Design review of an antibody Fv against a Sulfuricurvum endonuclease

The starting design is an antibody Fv that sits across the C-terminal helix and a nearby strand of an endonuclease from Sulfuricurvum. VH mostly covers the helix, VL lies along the strand, and both reach the end of the target chain.

Target sequence: MKSSEKAYTLYILKCSDDTYYTGIAVDIEKRLNEHNTSEKGAKYTRSRRPVILMYSETCTDKSTALKRELAIKRMKRAQKEALWTCG

Starting design: VH: EVQLVQSGAEVKKPGASVKVSCKASGYTFTDHPMHWVRQAPGQGLEWIGGILPKYGIPYYRRKFQGRVTMTADTSTSTVYMELSSLRSEDTAVYYCARLEIIRSRPSFFFDYWGQGTLVTVSS VL: DVQVTQSPSSLSASVGDRVTITCRSSQSISSLLSYILLSWYLHKPGKAPQLLIYDVSTRASGVPDRFSGSGSGTDFTLTISSLQPEDFATYYCLQRSVGQRTFGQGTKVEIK

Predicted complex (target, then binder):
């Protein structure tokens, strides 16, 4: 639990302005709630509520999750959408 | 009226490749992903993968990665699925299926299907 | 990988019977997603599959009221309230999870 090897969830949110937000979290349920209701949510998503979860995947550790997050952020919009419309 | 019309039956030998076509009409081809699903004799339905025709972006089920290629030709509103290194267990009816997207919910389901293409792999 | 198991694998029934088919996944995929990707399809030999139910319980256009869907979490049900002659077919549920779509193995409904 306190190990750096804790599992992380990579996720993609759809914001109210129809843009996507990519992030990682250990507890995706808590993090999604923060994005929608709390000042602890990201600056980007706080101004674009409500946000909805479109995609998630489990990564074995934080390093893997951060690499995956960066990879997804480089994708064009259609490539992101293919993760849930074609996958 | 939406129609998906597939190419005719194929008989192939092990090790060969097959390319099945699915021609769409009655809707804006580039607005909907197209998926492929097969059914081997005596078996259930098996999802193979999907493609986003506007950009040619495919996604393949892991089992088929390396053997399947999906392409789209927007000028003819046609999707193709090519399966290589054929084995006897690839004998199946292959269906194309259109993914409907209801963005407001959101929701995703296969609303229209092609008539199926029988591919038989035998020595 | 998420496994999707239907039960029963086959059943025999008469016209007018109430039929219940269940679809169980090895993992719950619906509680955190804003949508539930569970749909039901009917398949007859020599014909293309036909959509019956999407989003767990929404009937597709033209599907009779005798078809209904329900469920949550890992357990979902298709019910045919009064079986008709045209309902003898194989039924499949389809679940989407991360990176894949998985059909159940199918439930064959045969005339008794």
């Amino acid at each position: 639990m306190k190990s750096s090897e804790k599992a992380y969830t990579l996720y993609i949110l759809k914001c109210s302005d129809d843009t996507y937000y990519t992030g990682i979290a250990v507890d995706i349920e808590k993090r999604l709630n923060e994005h929608n209701t709390s000042e602890k949510g990201a600056k980007y998503t706080r101004s674009r509520r409500p946000v909805i979860l479109m995609y998630s995947e489990t990564c074995t550790d934080k390093s893997t999750a951060l690499k995956r997050e960066l990879a997804i952020k480089r994708m064009k919009r259609a490539q992101k959408e293919a993760l849930w419309t074609c996958g | 009226e939406v129609q998906l019309v597939q190419s005719g039956a194929e008989v192939k030998k092990p090790g060969a490749s097959v390319k099945v076509s699915c021609k769409a009409s009655g809707y804006t081809f580039t607005d909907h992903p197209m998926h492929w699903v097969r059914q081997a004799p005596g078996q259930g339905l098996e999802w193979i993968g999907g493609i986003l025709p506007k950009y040619g972006i495919p996604y393949y089920r892991r089992k088929f990665q390396g053997r399947v290629t999906m392409t789209a030709d927007t000028s003819t509103s046609t999707v193709y699925m090519e399966l290589s290194s054929l084995r006897s267990e690839d004998t199946a009816v292959y269906y194309c299926a259109r993914l409907e997207i209801i963005r407001s919910r959101p929701s995703f389901f296969f609303d229209y299907w092609g008539q199926g293409t029988l591919v038989t792999v035998s020595s | 990988d998420v496994q999707v198991t239907q039960s029963p694998s086959s059943l025999s029934a008469s016209v007018g019977d109430r039929v219940t088919i269940t679809c169980r996944s090895s993992q719950s995929i619906s509680s955190l997603l804003s949508y539930i990707l569970l749909s039901w399809y009917l398949h007859k030999p020599g014909k293309a599959p036909q959509l019956l139910i999407y989003d767990v319980s929404t009937r597709a256009s033209g599907v009779p009221d005798r078809f209904s869907g329900s469920g949550s979490g890992t357990d979902f049900t298709l019910t045919i309230s009064s079986l008709q002659p045209e309902d003898f077919a194989t039924y499949y549920c389809l679940q989407r999870s991360v990176g894949q779509r998985t059909f159940g193995q199918g439930t064959k409904v045969e005339i008794k």

Numbering is sequential along each chain. Binder residues are marked VH or VL, and unmarked residues belong to the target. Nothing here is measured in a lab: the structures come from a prediction model, and each outcome reflects how it rates the interface.

At the outset, VH His35 hydrogen bonds to the backbone of Thr85, and VL Arg101 to that of Trp84 and Gly87. VH Pro33, Trp47, Tyr59 and Phe108, all from the heavy chain, surround this tail. VH Ile57 rests against Gln79, and VH Arg103 forms a salt bridge with Glu81. CDR-L1 follows the strand from Ile52 to Met54. Each mutant is compared with its parent, the best design up to that point.

The mutant VH E100R / VL L37R ranks higher than the start and becomes the parent. VH position 100 has no stable target contact before or after, while VL Arg37 just reaches Leu53, where the leucine had no steady partner. Elsewhere, VH Gly50 gains a backbone hydrogen bond with Cys86, VH Ile57 and VH Tyr59 settle against Ala82, and the Glu81 salt bridge is lost. The Fv may be seated better, but neither substitution can be credited alone.

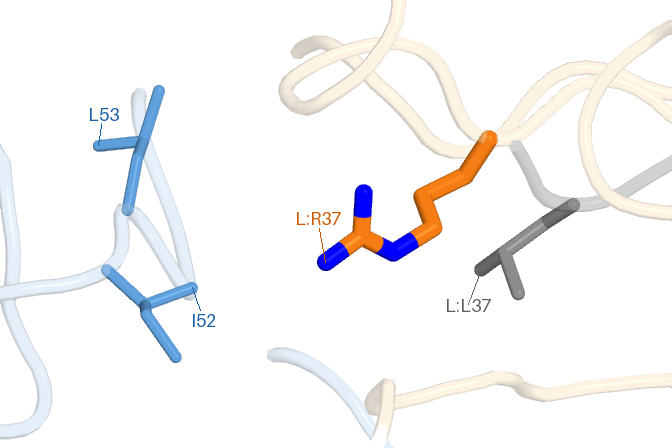
VL L37R beside target Ile52 and Leu53, with the old side chain gray, the new one orange and target residues blue. The close-ups each come from a single predicted structure, whose polar contacts are dashed; the text follows the consensus of the predictions, so the two can differ.

VL V98I/Q100S comes out behind in the prediction. In CDR-L3, the larger isoleucine lies against Tyr55 and Ser56, but the serine gives up the glutamine's contact with Gly87. The loop also loses its hydrogen bonds to Met54 and Ser56, which suggests that extra nonpolar contact does not repay a disturbed pairing with the strand.

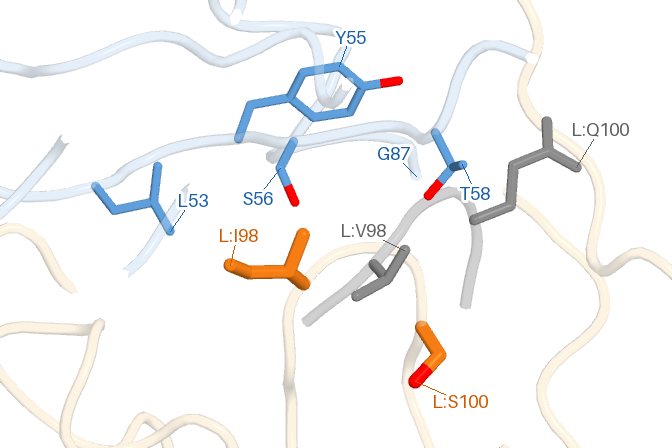
VL V98I/Q100S with target Leu53, Tyr55, Ser56, Thr58 and Gly87.

Predicted affinity is lower for VL Q100L. Leucine only grazes Gly87, VL Ser97 loses its backbone hydrogen bond to Ser56, and VH Tyr59 leaves Ala82 and Leu83. A polar glutamine probably suits the end of the target chain better than a branched hydrocarbon does.

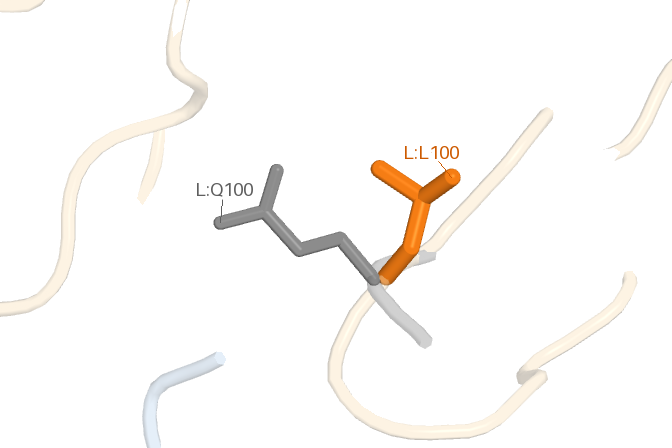
VL Q100L, with the old binder laid onto the new pose and no target residue near enough to draw.

VH I51P is strongly disfavored by the calculation. This CDR-H2 proline meets Cys86 more fully than isoleucine does, yet VH Pro33 loses Cys86 and VH Ile57 loses Ala78 and Gln79. Proline restricts the backbone and removes an amide hydrogen, so it may distort the loop that faces the helix.

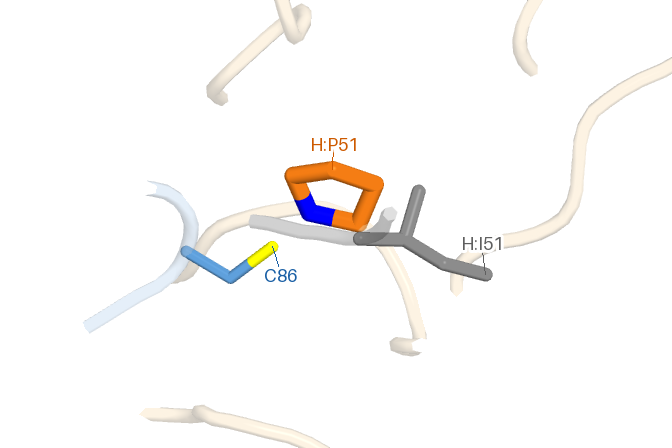
VH I51P next to target Cys86.

VL V98Q/R101F brings a large predicted loss. The model cannot place this mutant reliably, so its contacts are unknown. In the parent, VL Val98 lightly touches Ser56 and Thr58, and VL Arg101 bonds to the backbone of Trp84 and Gly87. A phenyl ring cannot donate such hydrogen bonds, a plausible cause, although the glutamine may also contribute.

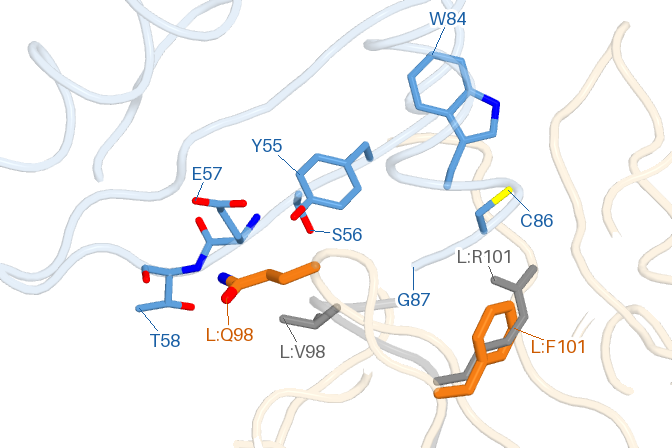
VL V98Q/R101F laid onto the parent's pose, with target Tyr55 to Thr58, Trp84, Cys86 and Gly87.

VH H35Q / VL R37L ranks far lower, and no dependable complex emerges. It replaces the CDR-H1 histidine that bonds to Thr85 and lies against Cys86, and removes the arginine near Leu53. A flexible glutamine may be a poor substitute for the ring, but this mutant does not separate the two effects.

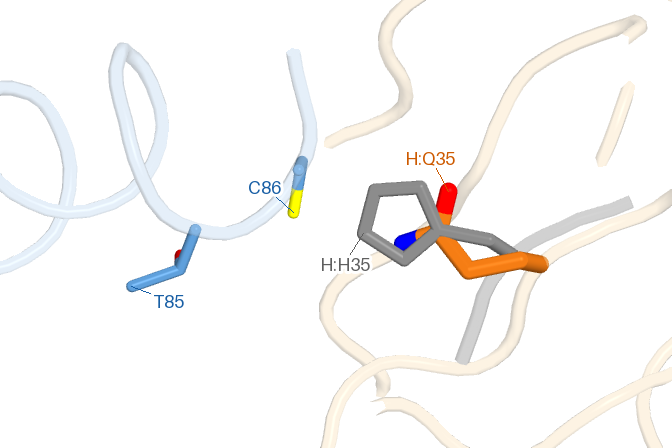
VH H35Q with target Thr85 and Cys86.

VH L52N gives a predicted gain and is carried forward. The leucine in CDR-H2 skims Ala78 and Cys86, whereas asparagine keeps only the light touch on Cys86, and VH Ile101 regains contact with Thr85. A small polar residue may be more comfortable in a spot with so little packing, though the contacts do not clearly explain the gain.

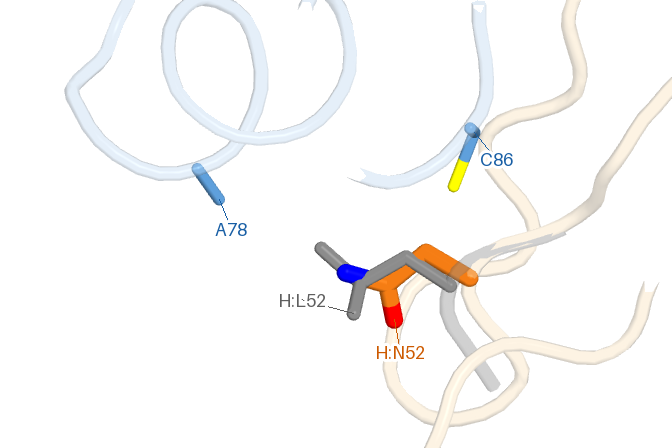
VH L52N with target Ala78 and Cys86.

VL S30N ranks level with the parent and is not kept. Either side chain only brushes Glu29, and the contact between VH Ile101 and Thr85 disappears at no evident cost. This CDR-L1 position seems indifferent to an exchange of small polar residues.

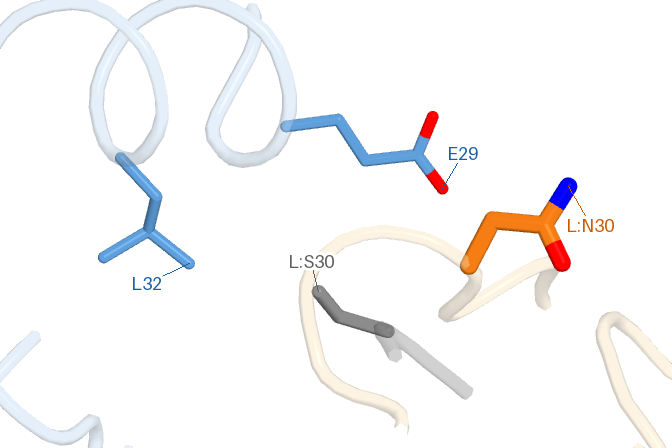
VL S30N near target Glu29 and Leu32.

The calculation favors VL S97N, which joins the parent. Serine and asparagine both bond to Ser56 through their backbone, so the difference appears to lie elsewhere. In neighboring CDR-L1, VL Gln27 gains a hydrogen bond to Thr58, VL Ser31 gains one to Glu29, and VL Ile29 meets Leu53, while across the site VH Ile101 leaves Thr85. The asparagine may act indirectly, helping to position CDR-L1.

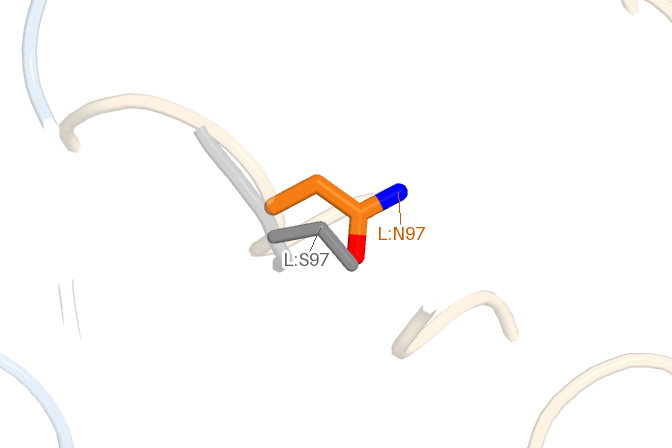
VL S97N, with no target residue close enough to be shown.

With VL R37Y, predicted affinity is lower. In this parent VL Arg37 hydrogen bonds to the backbone of Leu53, whereas tyrosine makes only glancing contact with Leu53 and Met54. CDR-L1 gains some contacts but loses those of VL Ile29 with Leu53, VL Ser31 with Glu29 and VL Tyr35 with Leu32. A long, flexible donor seems to reach the strand backbone better than a rigid ring.

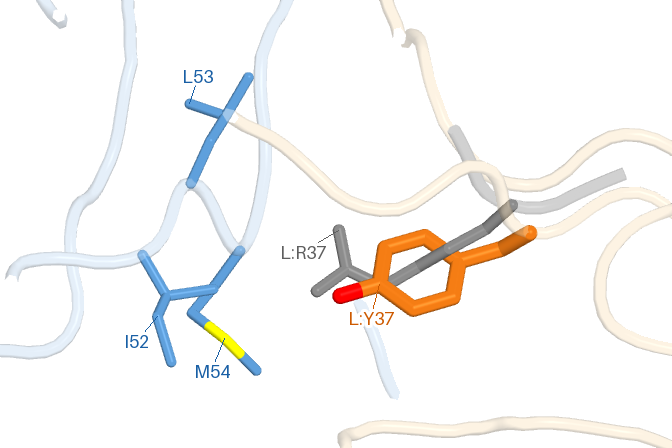
VL R37Y with target Ile52, Leu53 and Met54.

The reversion VL R37L, on its own, ranks lower. Leucine has no lasting target contact, and the same CDR-L1 interactions vanish as with tyrosine, supporting a role for the arginine's hydrogen bond. The loss is milder than when VH H35Q accompanies it, which hints that the histidine matters too, although the parents differ.

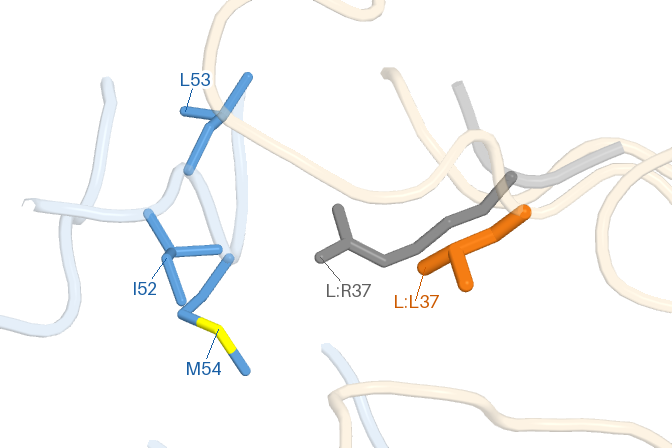
VL R37L with target Ile52, Leu53 and Met54.

VH I57T is a predicted loss. Isoleucine spans Ala78, Gln79 and Ala82 on one face of the helix, and threonine holds none of them. The small alanines leave a shallow nonpolar patch that a shorter, more polar side chain probably cannot cover.

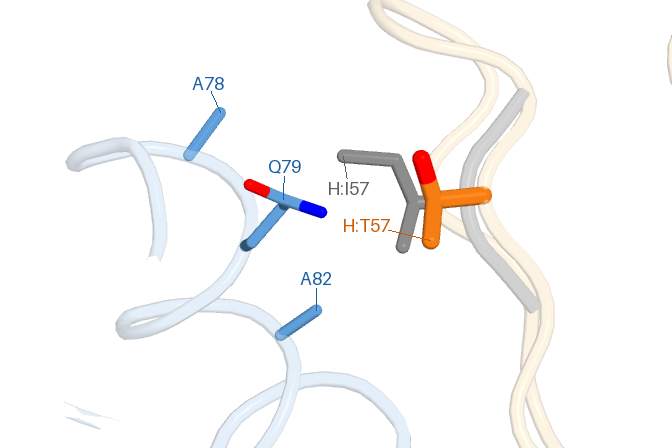
VH I57T with target Ala78, Gln79 and Ala82.

VL S30P/R101E comes out far behind in the prediction, with no trustworthy placement on the target. Glutamate cannot replace the arginine side chain as a donor to Trp84 and Gly87, and its charge may be repelled by the terminal carboxylate. Proline could also bend CDR-L1 near Glu29, so the cause is not isolated.

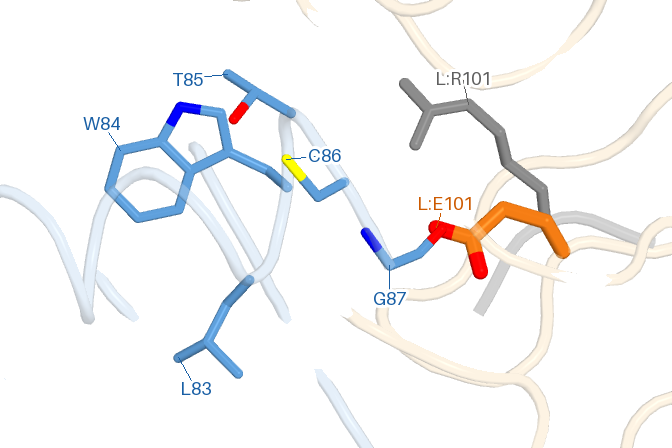
VL R101E laid onto the parent's pose, with target Leu83 to Gly87.

Predicted affinity is essentially unchanged by VH Y59K, so the parent keeps its tyrosine. Lysine lies against the same Ala82, Leu83, Cys86 and Gly87, presumably using its methylene chain in place of the ring. Reach appears to matter more here than aromatic character.

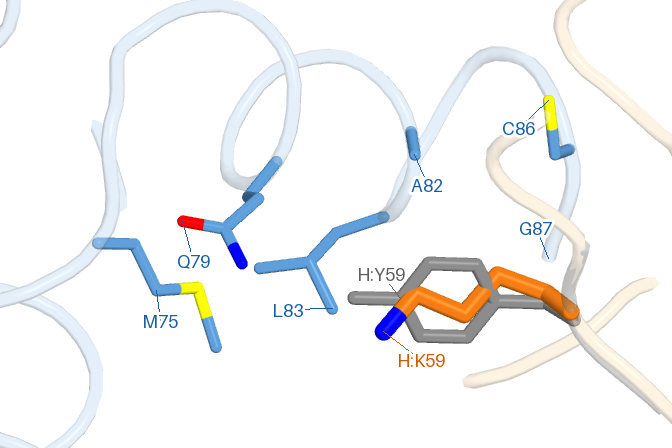
VH Y59K with target Met75, Gln79, Ala82, Leu83, Cys86 and Gly87.

VH P106I is disfavored by the calculation. Isoleucine adds Ile52 to the proline's contact with Met54, and CDR-H3 gains a hydrogen bond to Lys14 and a salt bridge with Glu81. However, VL Ile29, VL Ser31 and VL Tyr35 lose Leu53, Glu29 and Leu32, respectively. Proline may hold CDR-H3 in a shape that lets CDR-L1 sit well.

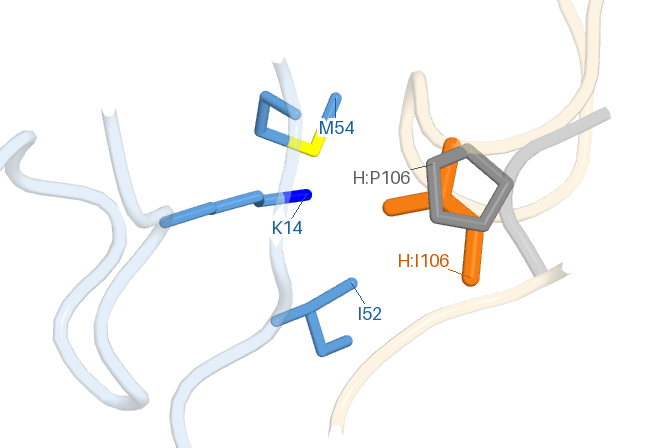
VH P106I with target Lys14, Ile52 and Met54.

The best design overall carries VH L52N/E100R and VL L37R/S97N. It ranks far higher than the start, and its interface is predicted with confidence.

Final design: VH: EVQLVQSGAEVKKPGASVKVSCKASGYTFTDHPMHWVRQAPGQGLEWIGGINPKYGIPYYRRKFQGRVTMTADTSTSTVYMELSSLRSEDTAVYYCARLRIIRSRPSFFFDYWGQGTLVTVSS VL: DVQVTQSPSSLSASVGDRVTITCRSSQSISSLLSYIRLSWYLHKPGKAPQLLIYDVSTRASGVPDRFSGSGSGTDFTLTISSLQPEDFATYYCLQRNVGQRTFGQGTKVEIK

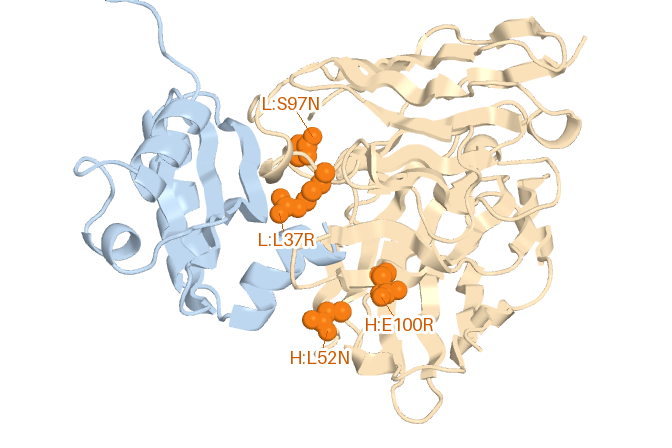
The whole final complex, with the target pale blue, the binder pale orange and side chains that differ from the start as orange spheres.

The predictions favor a binder that hydrogen bonds to this target's backbone in two regions. At the tail, from Trp84 to Gly87, they favor keeping the donors VH His35 and VL Arg101, although each is replaced only in double mutants, with polar VL Gln100 alongside. Along the strand, they favor a long donor at VL position 37 for Leu53, and a CDR-L3 that keeps VL Arg96 bonded to Met54 and its own backbone bonded to Ser56. VL Asn97 is preferred to serine, apparently for its effect on CDR-L1.

On the helix, the calculation prefers a hydrophobic side chain such as isoleucine at VH position 57, accepts tyrosine or lysine at VH position 59, and favors asparagine over leucine at VH position 52. It argues against introducing proline at VH position 51, exchanging VH Pro106 for isoleucine, and adding local contacts at the expense of the way the VL loops lie along the strand.